User: The target is an N-acyl amino acid synthase FeeM catalytic core domain-containing protein from Bacteroidales.

Target sequence: MNRPTSMCNHYIIHQLPICKLYQLAEFVVYQNYKHHTKGVENDYRDEILSVYKEELSYSAYSHILVAATYDDQIIGSIRLMNWDRRQKLPIQTHFHLASFTHLLPNSRATIWHIGRFAVNSDANCGFTLFKQLMLYAMEPIYENKNDILLAECDNKLLRTMKLMGIQAQRLGEGLKYLGSETTPIYITYSGMADFFQKNRDLLYRIPGHSKFCYHRLNF

Starting minibinder: MKKDFFAAYDDGELVAIIIMKASSSAFEKAKEFFKKIRRSKGYDVDGEIKADVELVKEEEVKD

The two are predicted to dock like this:
Amino acid sequence: MNRPTSMCNHYIIHQLPICKLYQLAEFVVYQNYKHHTKGVENDYRDEILSVYKEELSYSAYSHILVAATYDDQIIGSIRLMNWDRRQKLPIQTHFHLASFTHLLPNSRATIWHIGRFAVNSDANCGFTLFKQLMLYAMEPIYENKNDILLAECDNKLLRTMKLMGIQAQRLGEGLKYLGSETTPIYITYSGMADFFQKNRDLLYRIPGHSKFCYHRLNF
Amino acid sequence: MKKDFFAAYDDGELVAIIIMKASSSAFEKAKEFFKKIRRSKGYDVDGEIKADVELVKEEEVKD
């Protein structure tokens, strides 16, 4: 009997503590460069530090869900961040976008930013981990239908979302980021509802934050 | 492939979900898995946190 994909059958899903933000930065950077590196390896230290410092600066507004192996290696991640209508979002800074308030139907609606979405391809059996992480990020929009979800997506992610029936709308021109062309987009309730309903059986209970995070050790 | 599902708790609060290949040793491995993750968060330094891992049906870890 053929097994069509590699399967990760041994992982833990939990909220990433602040003290492990550097490990997240490493995972995200290496996943982004995984398919473009040949021969001489760069250590990508500057890119990792840049991602780490950015995520640390937004940590008070961020919820980061990860899947990890027994050896505490991250195999999937997603960061969901709520916009407070004051602080510039990373997408505005990187893509020189002014404001998103015109996308919101009223003053009670808010914006959720997805970032650091990555899945180790060997662990993404039948796109299950991909779907689980995406469902986690979409839950606030499903619950508050006027809210908007923002992301910066490379071409591979855009194609995958389209194949899964997720309708993303473009906010501006793409530019190179971490080795790939990346496009700023937004997703409304109508653009994600069918995907959410179809895949809802994969949405697990959301683990809470640990009360005893050792954040002062920063690794 | 068959999987075993575990809910992991710190002081009665769900803090992790563990997925394992089903086997006679999965429960012991899941307990060790959670213990290892707790150490990276500093829990075992204090030694007083009640930690529990519970084998559950898949539907019990779904929303």

Everything said here about structures and binding comes from computed predictions, not measurements.

What does F5->M do in the binder's first strand?

Model: Binder F5 only grazes target Y204. With methionine, the modelled interface improves greatly. The binder shifts, and M5 rests against target L203 and Y204, while binder L14 trades target R205 and G208 for K211 and F212. A flexible hydrophobic chain probably fits this loop better than a rigid ring. This design becomes the template.

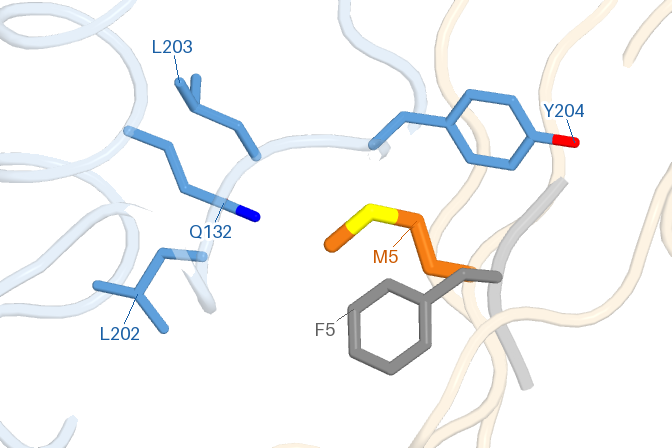
F5->M near target L203 and Y204, with the old binder laid onto the new pose; the old side chain is gray, the new one orange and target residues blue. Throughout, dashed lines are the polar contacts of just the one model drawn; a bond that most other predictions lack is treated as absent in the text.

User: What about L14->D, in the second strand?

Model: Binder L14 lies against target S210, K211 and F212. The design comes out far behind in the prediction, with no reliable placement of the binder. Aspartate is short and charged, so it likely cannot replace leucine's nonpolar contact with the F212 ring and is costly to shield from water. The template keeps L14.

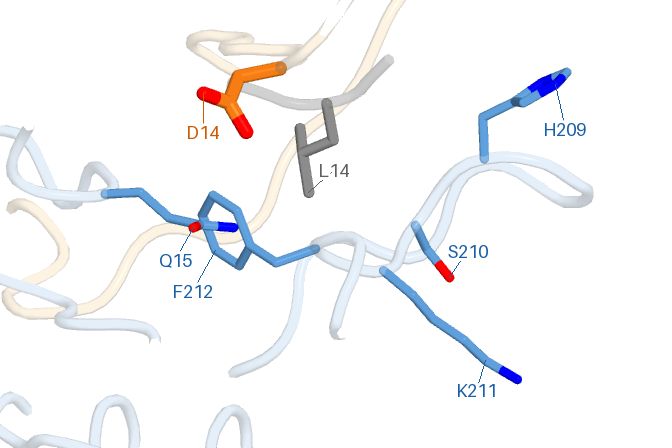
L14->D laid onto the template's pose, beside target S210, K211 and F212.

User: And I19->F, further along that strand?

Model: Binder I19 touches target Y11 and shares a backbone hydrogen bond with it. Predicted affinity is essentially unchanged. F19 keeps both interactions and also reaches target I13 and Q132. The site seems to have room for a ring, but the extra contact brings no clear benefit, so I19 stays.

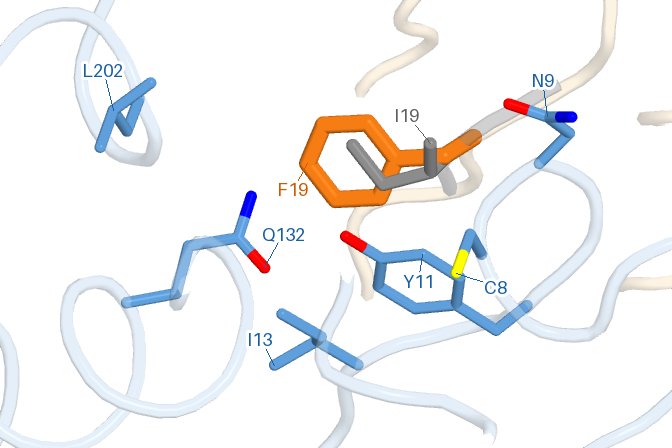
I19->F with target Y11, I13 and Q132.

User: How does L14->E + K41->Y + E48->D fare?

Model: Binder L14 meets target S210, K211 and F212. K41, in the binder's helix, forms a salt bridge with target D72, hydrogen-bonds to Q23 and touches H14, L16, P17 and K20. Binder loop residue E48 has no steady partner. The combination is expected to reduce affinity sharply, and it yields no trustworthy pose. Another acid at position 14 and the loss of lysine's charge are both plausible causes, but their effects cannot be separated. None is kept.

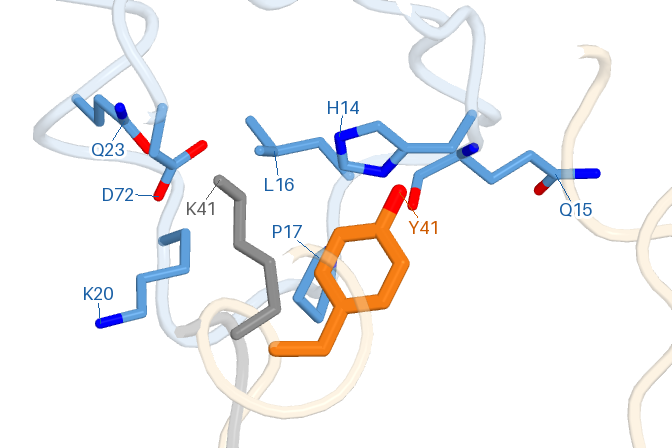
K41->Y laid onto the template's pose, near target H14, Q23 and D72.

User: What happens with A7->G + E13->D + I18->L?

Model: In the binder's strands, A7 contacts target Y204, E13 brushes target C213, and I18 sits against target I12. This design falls far behind in the prediction, and its position on the target is uncertain. Glycine, aspartate and leucine each favor strands less than the residue they replace, so the binder's sheet may suffer, though no single substitution can be blamed. The template stands.

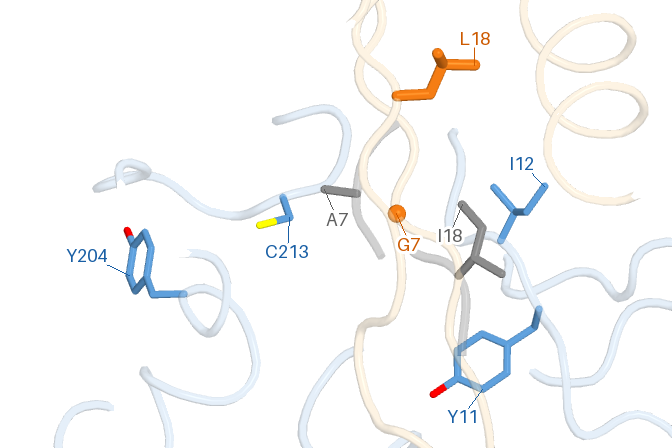
A7->G + I18->L with target Y11, I12, Y204 and C213.

User: And K36->R + R38->A + E59->V?

Model: In the binder's helix, K36 leans on target Y70 and hydrogen-bonds to its backbone, while R38 has no stable target contact. E59, in the third strand, skims target R205. The modelled interface improves. In a shifted pose, R36 keeps the Y70 interactions and adds a salt bridge to target D71, V59 meets target L202, and A38 remains free. Binder Y9 and L14 also pick up target Y204. The charge pair or the new hydrophobic contact could be helping, but neither is isolated here. All three substitutions enter the template.

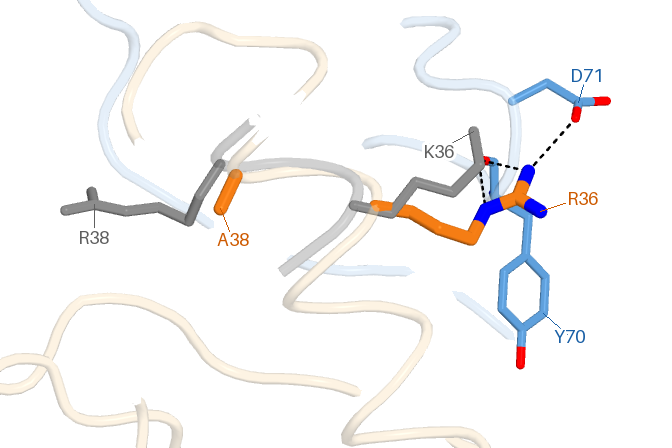
K36->R + R38->A, shown with target Y70 and D71.

User: What does V15->Y do?

Model: V15, in the binder's second strand, makes only glancing contact with target I13, H14 and Q15. Tyrosine is expected to reduce affinity greatly. It adds just a faint touch on target F212, while binder K3, K21 and K41 lose contacts with target C8, N9 and D72, respectively. Despite some gains at binder L14 and I17, the bulky ring may disturb the fit along the strand. V15 is retained.

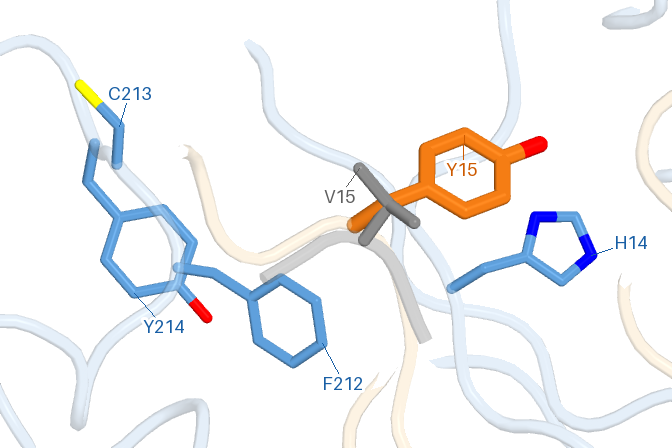
V15->Y among target H14, F212, C213 and Y214.

User: How about R36->V?

Model: Binder R36 touches target Y70, hydrogen-bonds to its backbone and pairs with D71. The design comes out about level in the prediction. V36 keeps only the packing against Y70, which suggests that the salt bridge and hydrogen bond contribute little, perhaps because water competes for them. The template still carries R36.

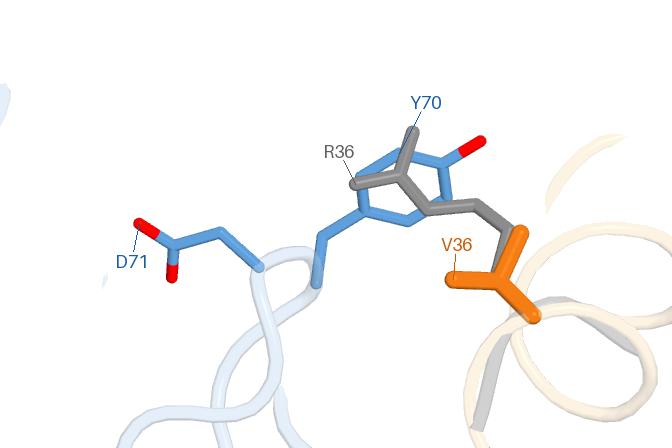
R36->V beside target Y70 and D71.

User: What follows from Y9->F + I17->A + K21->H?

Model: Binder Y9 hydrogen-bonds to target Y204. Binder I17 touches that same tyrosine and pairs its backbone with target I13, and binder K21 has both packing and a backbone bond with target N9. The modelled interface deteriorates severely, leaving no dependable pose. Phenylalanine lacks the hydroxyl and alanine most of isoleucine's bulk, so a looser hold on Y204 is one possible cause, although histidine may also contribute. The set is dropped.

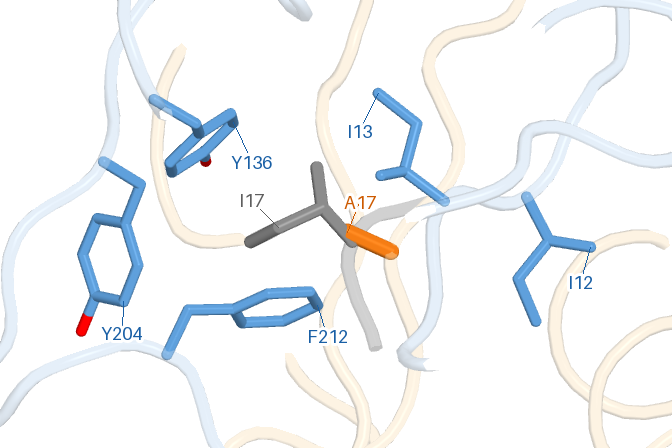
I17->A laid onto the template's pose, near target I13, Y136 and Y204.

User: And I17->W alone?

Model: Binder I17 links two parts of the target, the strand at I13 and the loop at Y204. Tryptophan comes out far behind in the prediction. W17 keeps the backbone bond and touches both residues, but the binder moves, losing the hydrogen bonds from its I19 to target Y11 and its K3 to target C8. The large ring probably pries the paired strands apart. I17 stays.

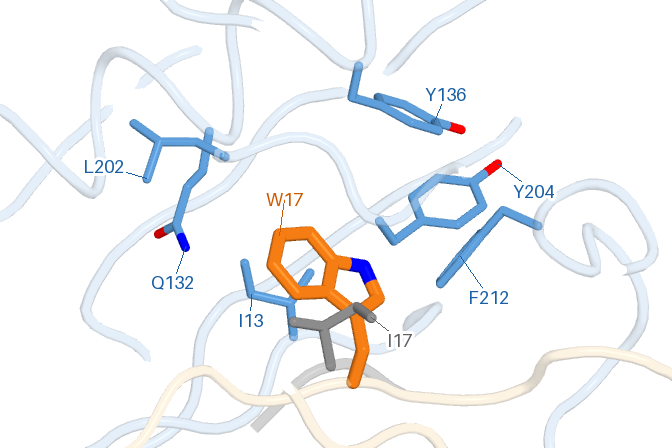
I17->W with target I13, Y136, L202 and Y204.

User: What is the effect of L14->F?

Model: In this template, binder L14 rests on target Y204. Expected affinity hardly moves. F14 keeps that contact and extends to target I206 and F212, while binder K21 loses its packing with target N9. Taken with the aspartate result, this suggests that hydrophobic character matters more here than exact shape. Leucine remains in the template.

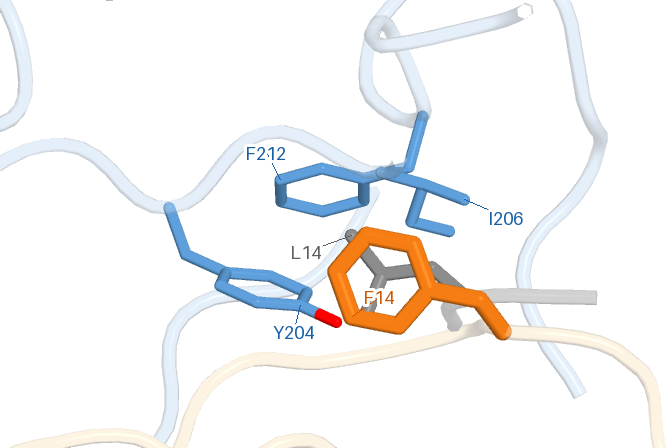
L14->F beside target Y204, I206 and F212.

User: How does D10->L do, in the first strand?

Model: Binder D10 has no lasting contact with the target. Leucine is expected to enhance affinity. L10 settles against target F219, at the end of the chain, and the pose shifts. Binder L14 gains target C213 and L217, and binder M5 trades target L202 for Y204, while binder A7 and Y9 lose their interactions with Y204. Replacing a charge with a nonpolar side chain likely gives the target's hydrophobic tail a surface to lie on. This design is the new template.

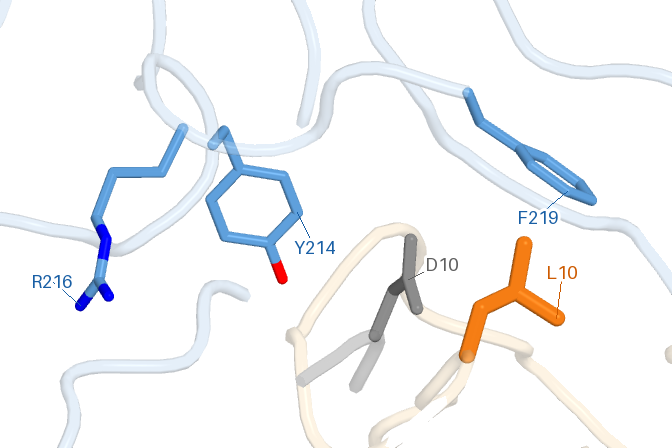
D10->L with target Y214, R216 and F219.

User: What about R36->F?

Model: Binder R36 still engages target Y70 and forms its salt bridge with D71. The modelled interface is about as good with phenylalanine. F36 simply lies against D71, and binder F34 gains target I12. As with valine, arginine's polar bonds appear dispensable. The template is unchanged.

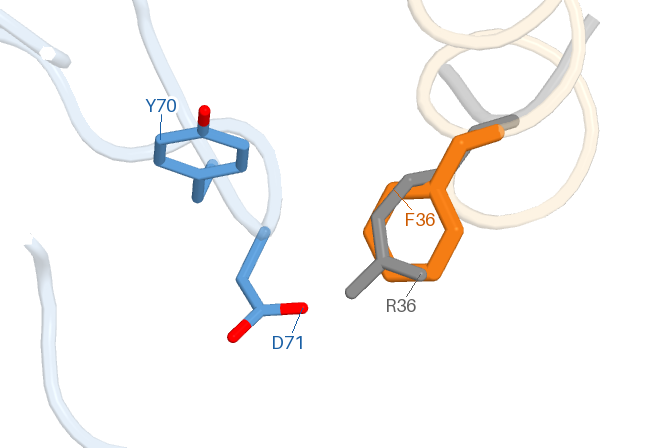
R36->F next to target Y70 and D71.

User: And D63->M, at the binder's C-terminus?

Model: Binder D63 touches target T128 and hydrogen-bonds to it. The prediction puts the two designs roughly even. M63 contacts target G126 instead, and a mobile chain end may swap one small contact for another at little cost. D63 is kept.

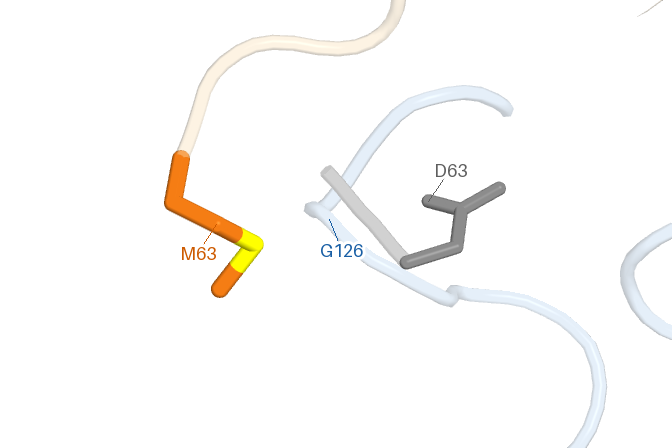
D63->M near target G126, with the old binder laid onto the new pose.

User: What does I19->R do?

Model: Binder I19 holds target Y11 through packing and a backbone bond. Arginine comes out behind in the prediction. R19 keeps both interactions and adds hydrogen bonds to target C8, N9 and Y11. However, the pose shifts: binder K3 and K57 lose their bonds to the target backbone at C8 and D201, and binder I17 leaves target Y214. The new bonds may not repay placing a charge where isoleucine and phenylalanine both fit. I19 remains.

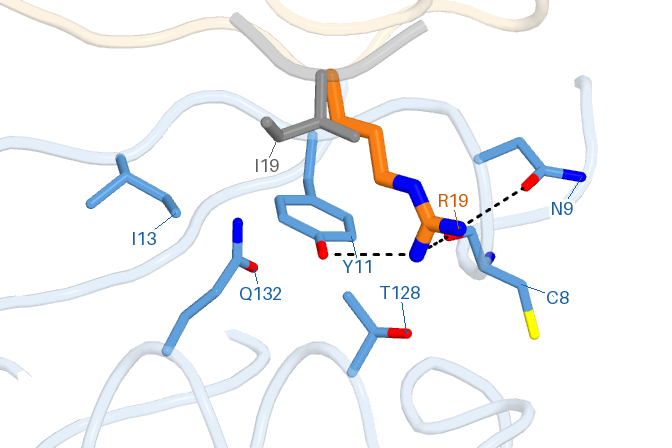
I19->R among target C8, N9, Y11 and T128.

User: How about K21->R?

Model: Binder K21 sits against target N9. No real change in affinity is expected. R21 keeps the contact and adds a backbone bond with N9, while binder K3 loses its bond to target C8, so the two effects may cancel. The substitution is not carried forward.

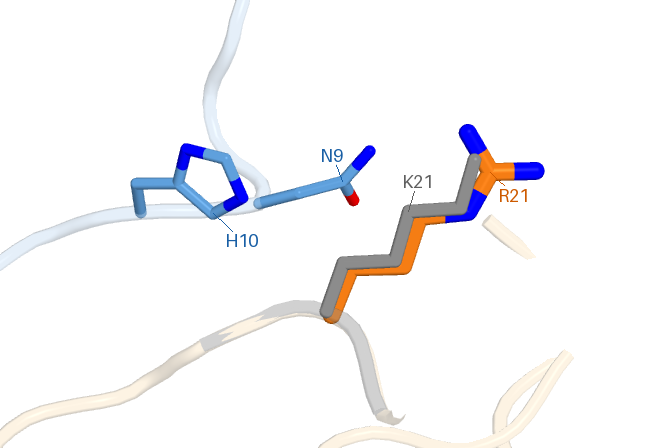
K21->R beside target N9 and H10.

User: Which design is best overall?

Model: The template carrying F5->M + D10->L + K36->R + R38->A + E59->V. It comes out far ahead of the start in the prediction, and its interface is modelled with confidence.

Its sequence: MKKDMFAAYLDGELVAIIIMKASSSAFEKAKEFFKRIARSKGYDVDGEIKADVELVKEVEVKD

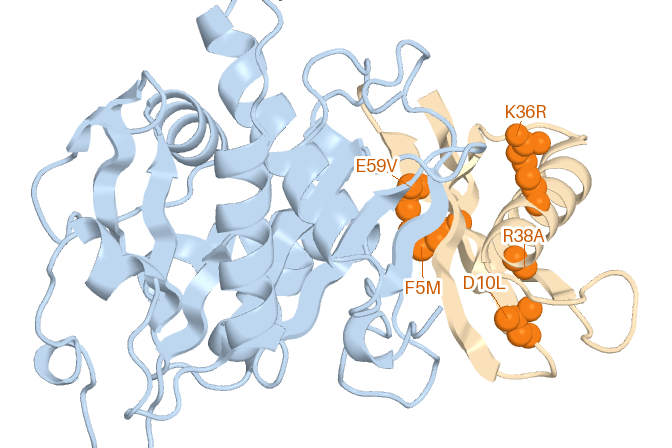
The final complex, with the target pale blue, the binder pale orange and side chains that differ from the start as orange spheres.

User: What does this target want from a binder?

Model: The predictions favor a binder strand whose backbone pairs with target I13 and Y11 at positions 17 and 19, surrounded by hydrophobic side chains. Isoleucine suits binder position 17, isoleucine or phenylalanine 19, and compact valine 15. Toward the target's C-terminus, they favor flexible methionine at binder position 5 against L203 and Y204, leucine or phenylalanine at 14, and leucine at 10 against F219. The binder's helix also gathers around F219 and covers target I12 and Y70 with F33, while positions 21, 36 and 63 tolerate the substitutions tried.

The predictions argue against an acid at binder position 14, arginine at 19 and large rings at 15 or 17. Less certainly, they disfavor combinations that weaken the strands or trim the side chains facing target Y204.